Scientist: A binder that covers a mix of small hydrophobic side chains, exposed backbone and acidic residues has to make up for the water it strips from the polar groups. That is the problem at this site on a 4Fe-4S binding protein from a Candidatus Aenigmatarchaeota archaeon.

The target sequence is: MPPIIVQEKCIGCGACVAVCPYQALEMDEDNIAELVIDKCKDDWSCVPVCPTEAVLKPPADFKVTKRVYTEKEIEQMGLIVKGTNAFWKEKKE

The starting minibinder, 91 residues long, is: SNEIDDLIDEIKDIYRKIKDKYGLDELDDLFDDLFRAARRGDKKEFKKIQRRINKKLFDVIRKNGMKDEVITDIIALLIAIGYLKLAIAQN

Computed backbone of the complex, before any changes:
């Protein structure tokens, strides 16, 4: 299960790129980290190294389909962010 | 501001400790340009130079076989530069 990358929180340092043994992250032309979805092997080293918590663990049933997400997209998907984790905002009955 | 100068000093300290270890002398001019861009608040030029420095630092890790010591040294420098970018964005 790949990480969620939050565009607005990324400061462009590249630490997540540096630690990934599968090269499943890259920096785009604006120095924003982007997921190379097909290369990710669920290593998770990228999460704790991010100094601004821009790289998140999603909920177990969330499917990451984008290379990077905006905060607006995360909110619209019904997620809340706590530290380096994203949770479903609330289950409806 | 004092925050920008403090962050530049931190980057210089980290760079000095690892420069000879990994043969990074070629980055001296890029760091000088980076710091000038930071002090004048030139976000666009800072981004360009940061990207060039970062690519070279990624190459260092790859050239050394992804060793933990190398990754740790390089990450410290990458993160410090990132905080300088953040400080510029806030001013």
């Amino acid at each position: 299960m790949p990480p969620i990358i939050v565009q607005e929180k990324c400061i462009g340092c590249g630490a997540c790129v540096a630690v990934c043994p599968y090269q499943a992250l890259e920096m785009d032309e604006d120095n924003i980290a982007e997921l190379v979805i097909d290369k990710c092997k669920d290593d998770w080293s990228c999460v704790p190294v991010c100094p601004t918590e821009a790289v998140l663990k999603p909920p177990a049933d969330f499917k990451v389909t984008k290379r990077v997400y905006t905060e607006k997209e995360i909110e619209q998907m019904g997620l809340i962010v706590k530290g380096t984790n994203a949770f479903w905002k609330e289950k409806k009955e | 501001s004092n925050e920008i100068d403090d962050l530049i000093d931190e980057i210089k300290d980290i760079y000095r400790k690892i420069k000879d270890k990994y043969g990074l002398d070629e980055l001296d001019d890029l760091f000088d340009d980076l710091f000038r861009a930071a002090r004048r608040g030139d976000k666009k030029e800072f981004k360009k130079i940061q990207r060039r420095i970062n690519k070279k630092l990624f190459d260092v890790i790859r050239k050394n076989g992804m060793k933990d010591e190398v990754i740790t040294d390089i990450i410290a420098l990458l993160i410090a530069i990132g905080y300088l970018k953040l400080a510029i964005a806030q001013n």

Colleague: The structures and binding outcomes here all come from computational prediction, not measurement. Each variant mutates the template, meaning the best binder so far, and only improvements are carried forward.

Scientist: In binder helix 3, Arg51 hydrogen-bonds to the backbone of target Asp28 and touches target Glu29, while Phe58 covers target Gly14, Val17, Ala18 and Met27. I'm curious whether Arg51Tyr with Phe58Ile holds the target more firmly than the template does.

Colleague: No, about as firmly in the prediction, so the template stays. Tyr51 lies against target Asp28, Glu29 and Asn31, Ile58 reaches only target Val17, and binder Arg62 meets target Gln23. The gains may offset the lost ring.

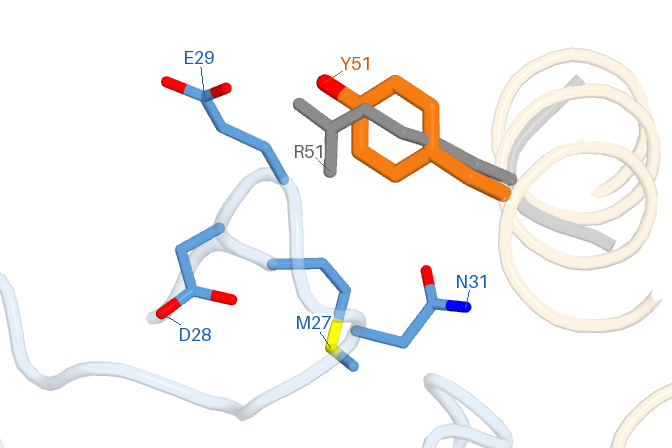
Arg51Tyr is shown with the old side chain gray, the new one orange, and target Met27, Asp28, Glu29 and Asn31 blue. Dashes in these pictures mark polar contacts in a single prediction; the discussion ignores those that don't recur across predictions.

Scientist: Binder Asn54, also in helix 3, hydrogen-bonds to the backbone of target Gly12 and Cys13. Tell me whether Asn54Asp binds better or worse.

Colleague: Neither; predicted binding is about equal. Aspartate only grazes those residues, while binder Tyr83 picks up target Ile11. The original hydrogen bonds seem dispensable.

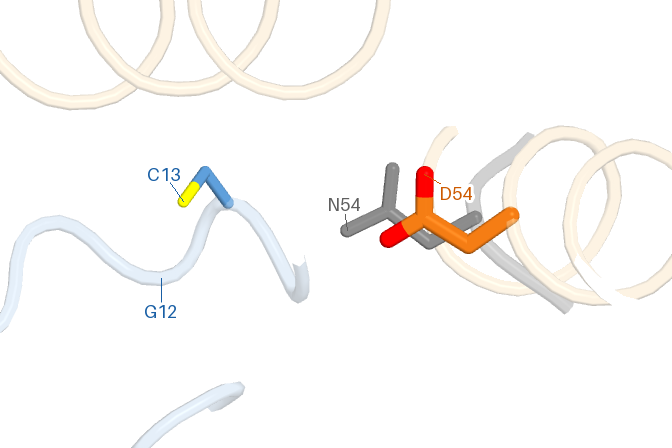
Asn54Asp is shown beside target Gly12 and Cys13.

Scientist: In binder helix 4, Leu78 skims target Cys13, Gly14, Ala15 and Ala18, and Lys85 rests on target Ile11 and hydrogen-bonds to its backbone. Does Leu78Asp with Lys85Ile sacrifice binding strength?

Colleague: Yes, predicted strength is sacrificed. Asp78 contacts target Cys13, and Ile85 touches target Ile11 without the hydrogen bond. Binder Lys47 loses its salt bridge to target Asp30, and binder Asn54 its bond to target Cys13. Burying a charge or removing a donor could each be responsible.

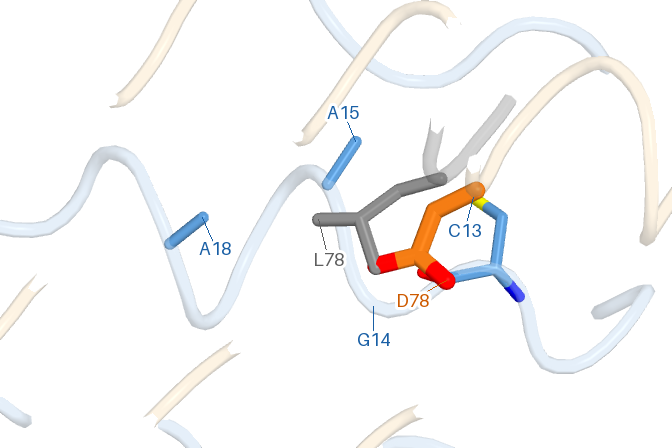
Leu78Asp is shown with target Cys13, Gly14, Ala15 and Ala18.

Scientist: Binder Gln50, in helix 3, hydrogen-bonds to target Asn31 and the backbone of target Gly12. Give a verdict on Gln50Leu: tighter, looser or the same?

Colleague: Looser, as modelled. Leucine leans on target Asn31 but can make neither bond, and binder Asn54 loses its bond to target Cys13. This spot probably needs a polar partner.

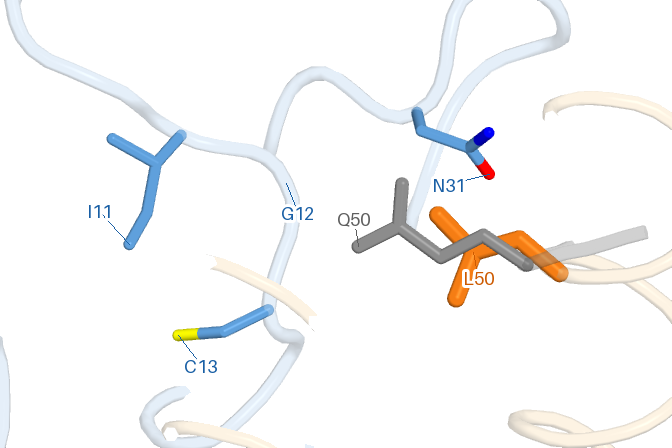
Gln50Leu is shown with target Ile11, Gly12, Cys13 and Asn31.

Scientist: Return to binder Lys85, lying against target Ile11 and bonded to its backbone. True or false: Lys85Asn would boost affinity.

Colleague: True, predicted affinity goes up, and this becomes the template. Asn85 keeps the backbone bond without the packing. Binder Tyr83 gains target Ile11, although binder Lys47 loses its salt bridge. A short amide may make the same bond while giving up less freedom than a flexible lysine.

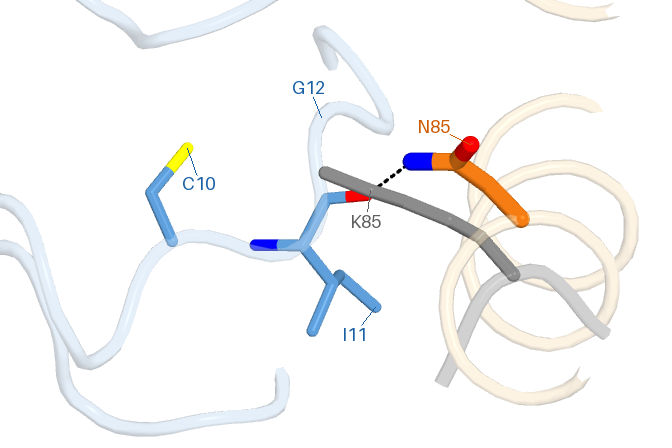
Lys85Asn is shown beside target Cys10, Ile11 and Gly12.

Scientist: Binder Asn54 now bonds to the backbone of target Cys13. In helix 4, Ile79 covers target Ala15 and Pro51, and Leu86 touches target Ile11. Describe how a variant with Asn54Ser, Ile79Ala and Leu86Ile binds.

Colleague: It is predicted to bind far more weakly than the template. Ser54 hardly reaches target Cys13, which binder Leu78 now contacts. Ala79 keeps only target Pro51, and Ile86 stays on target Ile11. Lost hydrophobic bulk at 79 is a plausible cause, but no mutation is isolated here.

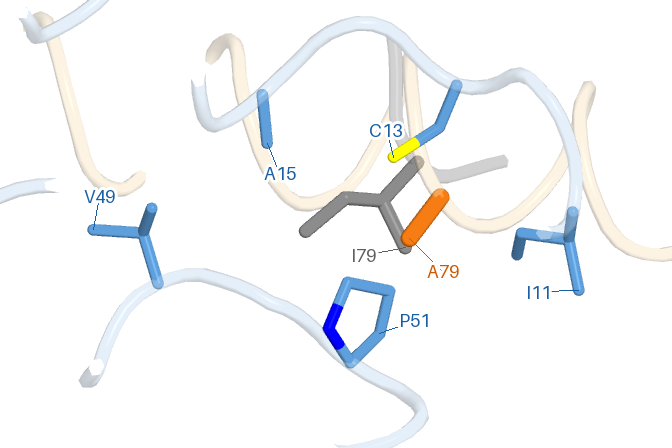
Ile79Ala is shown with target Ile11, Cys13, Ala15, Val49 and Pro51.

Scientist: Binder Gln50 still bridges target Gly12 and Asn31, and binder Leu78 skims the surface around target Cys13. I'd like to know whether Gln50Leu with Leu78Ala holds the target more firmly.

Colleague: No, less firmly, by prediction. Leu50 again trades its hydrogen bonds for simple contact with target Asn31, and Ala78 scarcely meets target Cys13. Binder Lys47 regains its salt bridge, but given the earlier single mutation, Leu50 could explain the loss.

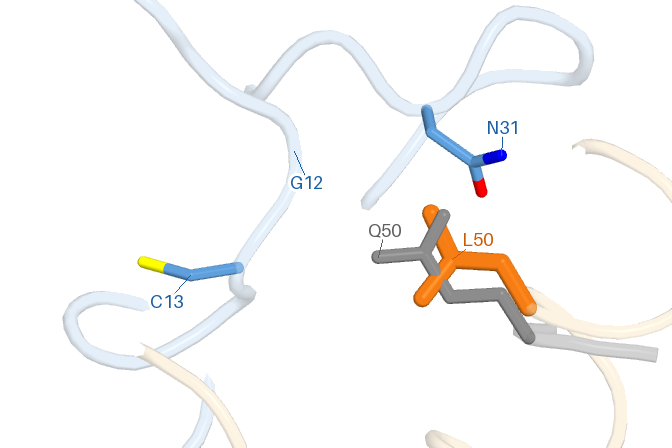
Gln50Leu is shown with target Gly12, Cys13 and Asn31.

Scientist: Binder Leu7, in helix 1, has no lasting target contact, and Ile61, in helix 3, sits on target Ala18. Is Leu7Ala with Ile61Val better or worse?

Colleague: Better in the prediction, so both join the template. Ala7 remains out of contact and Val61 only brushes target Ala18, but binder Met66 and Ile71 gain contact with target Val19. Smaller side chains may let the binder settle differently, though either mutation could be responsible.

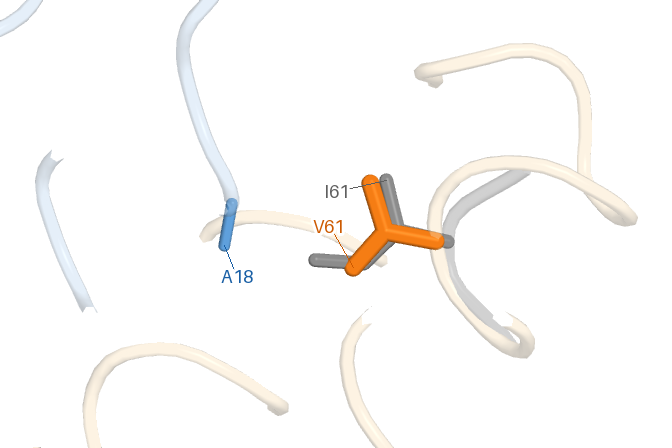
Ile61Val is shown beside target Ala18.

Scientist: Binder Ile75, in helix 4, contacts target Ala15, Val19 and Val49. Does Ile75Val sacrifice strength?

Colleague: No, computed strength is preserved, and the template stays. Valine loses target Val19 but retains the others, which apparently covers enough of this hydrophobic patch.

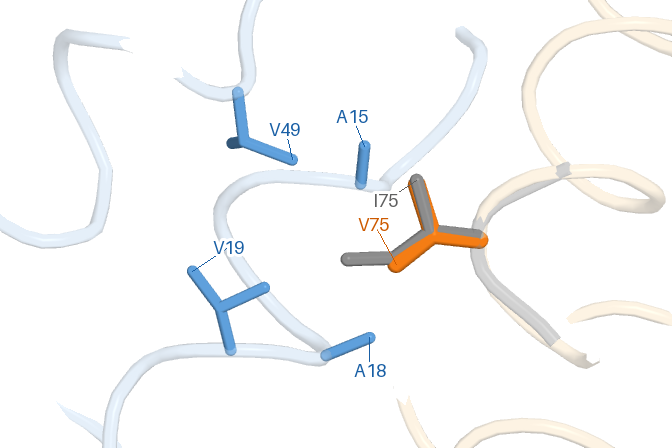
Ile75Val is shown with target Ala15, Ala18, Val19 and Val49.

Scientist: Binder Arg51 now bonds to the backbone of target Met27 and Asp28 and touches target Asn31. Binder Gln50 bonds to target Gly12 and Asn31, and binder Asn85 to target Ile11. What is the verdict on Gln50Asn, Arg51Lys and Asn85Arg together?

Colleague: Looser binding is expected. Asn50 barely reaches target Asn31, Lys51 shifts to target Glu29, and Arg85 bonds to the backbone of target Ile11 and Asp30. Binder Lys47 swaps a bond to target Asn31 for one to target Glu29. Asparagine may be too short to bridge from position 50, though the other mutations could contribute.

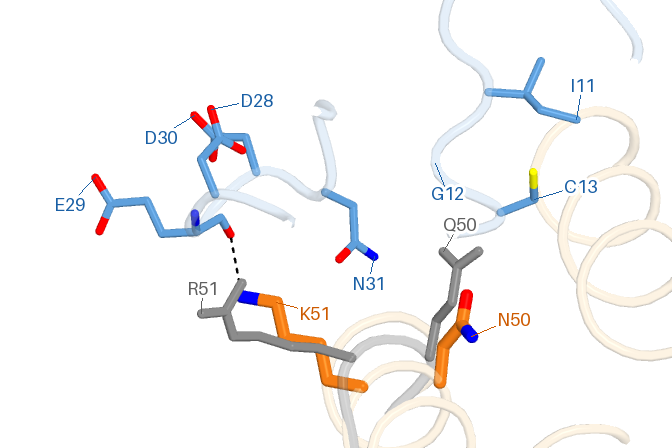
Arg51Lys and Gln50Asn are shown with target Gly12, Asp28, Glu29, Asp30 and Asn31.

Scientist: Take binder Gln50, bridging target Gly12 and Asn31, and binder Val61 and Leu78, both grazing target Ala18. True or false: Gln50Lys, Val61Leu and Leu78Ala would boost affinity.

Colleague: False; predicted affinity falls sharply. No reliable bound arrangement emerges, so there are no contacts to explain why.

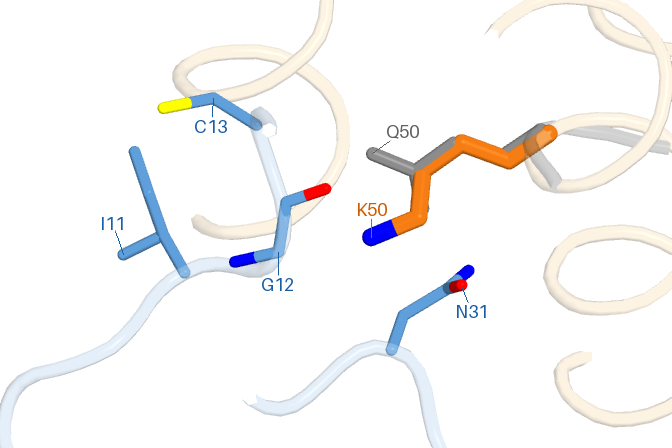
Gln50Lys is shown with the variant overlaid on the template's pose, near target Ile11, Gly12, Cys13 and Asn31.

Scientist: Binder Lys44, in helix 3, makes no stable target contact, Gln50 makes that same bridge, and Met66, in a loop, touches target Val19. Describe binding with Lys44Arg, Gln50His and Met66His.

Colleague: It is modelled as tighter, and all three enter the template. Arg44 stays out of contact. His50 keeps both hydrogen bonds and also presses against target Gly12. His66 bonds to the backbone of target Ala18 and Cys20 and lies against target Val19, Cys20 and Pro21. Binder Lys47 and Asn54 lose bonds to target Asn31 and Cys13, respectively. Histidine's pairing of a flat ring with polar nitrogens may help, but the credit cannot be divided.

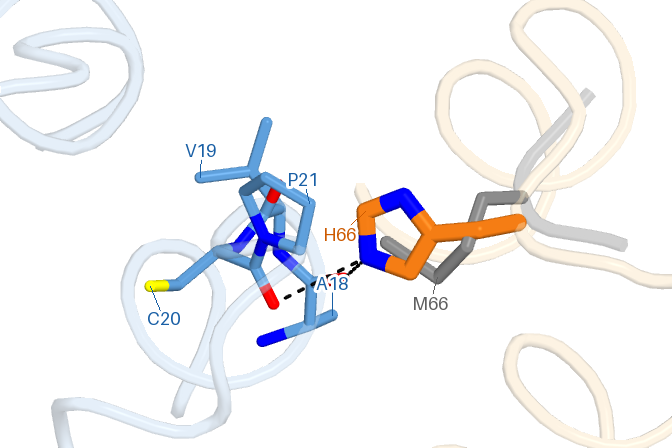
Met66His is shown with target Ala18, Val19, Cys20 and Pro21.

Scientist: Binder Tyr83, in helix 4, spans target Ile11 and Pro51. I'm curious whether Tyr83Leu holds the target more firmly.

Colleague: No, about as firmly in the model. Leucine only brushes target Ile11, which suggests that the ring's contacts add little.

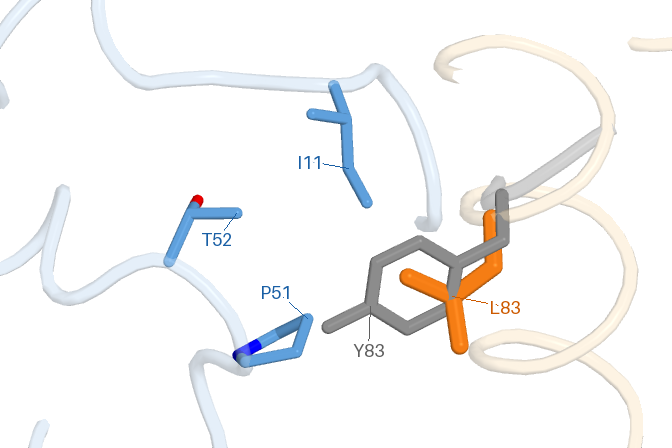
Tyr83Leu is shown with target Ile11, Pro51 and Thr52.

Scientist: Binder Asn54 now bonds to the backbone of target Gly12, and His66 lies along target Ala18 through Pro21. Tell me whether Asn54Tyr with His66Leu binds better or worse.

Colleague: Worse, as predicted. Tyr54 reaches target Met27 and bonds to target Asn31, while Leu66 keeps only target Pro51. Binder Lys47 and Arg51 also gain bonds to target Asn31, but binder His50 loses its own, and binder Ile71 leaves target Val19. The bulky tyrosine may disturb the polar network, though Leu66 could share the blame.

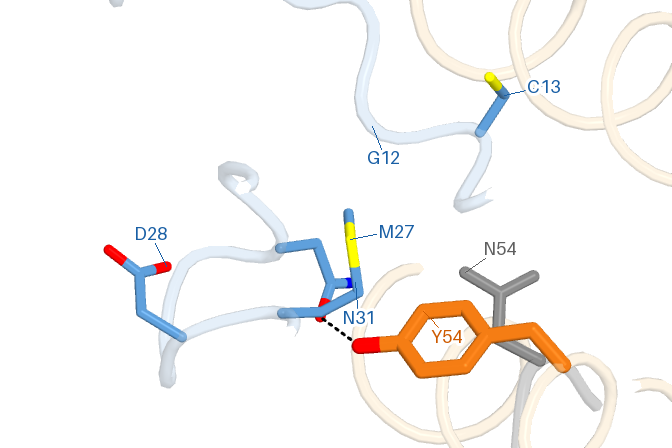
Asn54Tyr is shown with target Gly12, Cys13, Met27, Asp28 and Asn31.

Scientist: Binder Lys55, in helix 3, has no steady partner on the target, whereas His66 holds that stretch from target Ala18 to Pro21. Does Lys55Asp with His66Gly sacrifice strength?

Colleague: No, predicted strength is preserved, although neither new residue keeps a target contact. Unless Asp55 somehow compensates, His66 matters less than its contacts suggest.

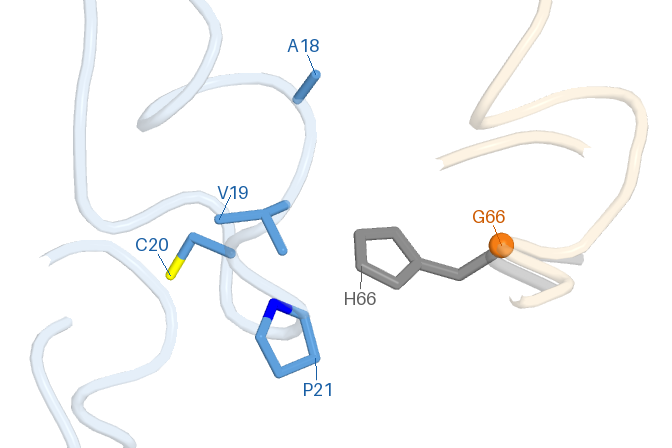
His66Gly is shown with target Ala18, Val19, Cys20 and Pro21.

Scientist: Binder Arg62, in helix 3, just grazes target Gln23. Is Arg62Asn tighter, looser or the same?

Colleague: About the same, as computed. Asn62 grazes it too, and binder Val61 settles on target Ala18. Position 62 seems peripheral.

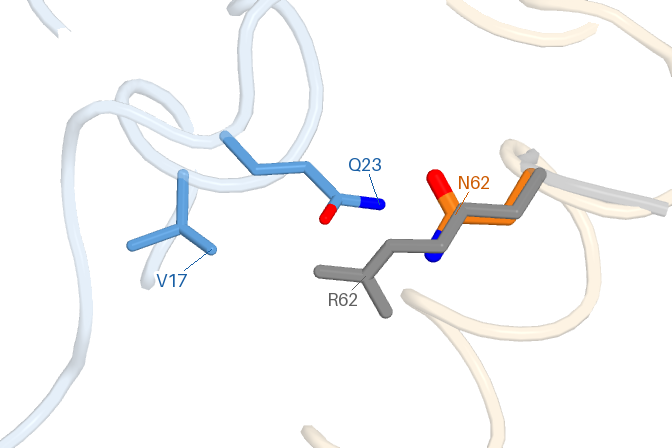
Arg62Asn is shown with target Val17 and Gln23.

Scientist: Which design is best overall?

Colleague: The one carrying Leu7Ala, Lys44Arg, Gln50His, Ile61Val, Met66His and Lys85Asn. It is predicted to bind far better than the start, with a confidently modelled interface.

Its sequence is: SNEIDDAIDEIKDIYRKIKDKYGLDELDDLFDDLFRAARRGDKREFKKIHRRINKKLFDVVRKNGHKDEVITDIIALLIAIGYLNLAIAQN

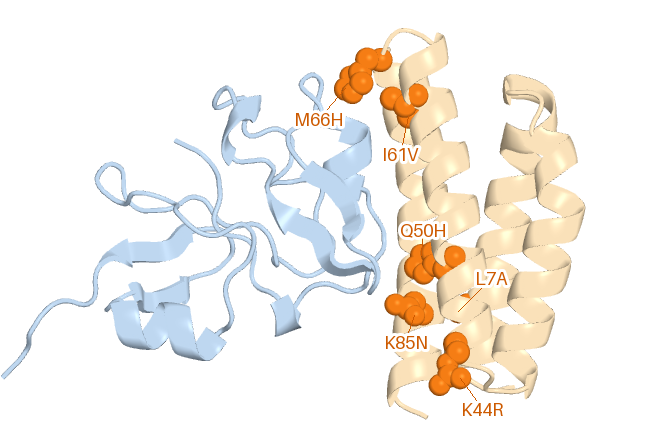
The final complex is shown with the target pale blue, the binder pale orange, and side chains that differ from the start as orange spheres.

Scientist: So what does this target want from a binder?

Colleague: The predictions favor polar side chains that fit its exposed loops: histidine or glutamine at binder position 50, bridging target Gly12 and Asn31, and asparagine at 85 for the backbone of target Ile11. Binder Lys47 and Arg51 face the acidic stretch from target Asp28 to Asp30. Alongside, binder Phe58, Ile71, Ile75, Ile79 and Leu86 give hydrophobic cover to target Ile11, Ala15, Val17, Val19 and Pro51.

Binder positions 62, 66, 75 and 83 appear to tolerate smaller residues. The predictions disfavor leucine at 50 most clearly. With less certainty, since these come in combinations, they also discourage asparagine or lysine at 50, tyrosine at 54, aspartate at 78, alanine at 79 and isoleucine at 85.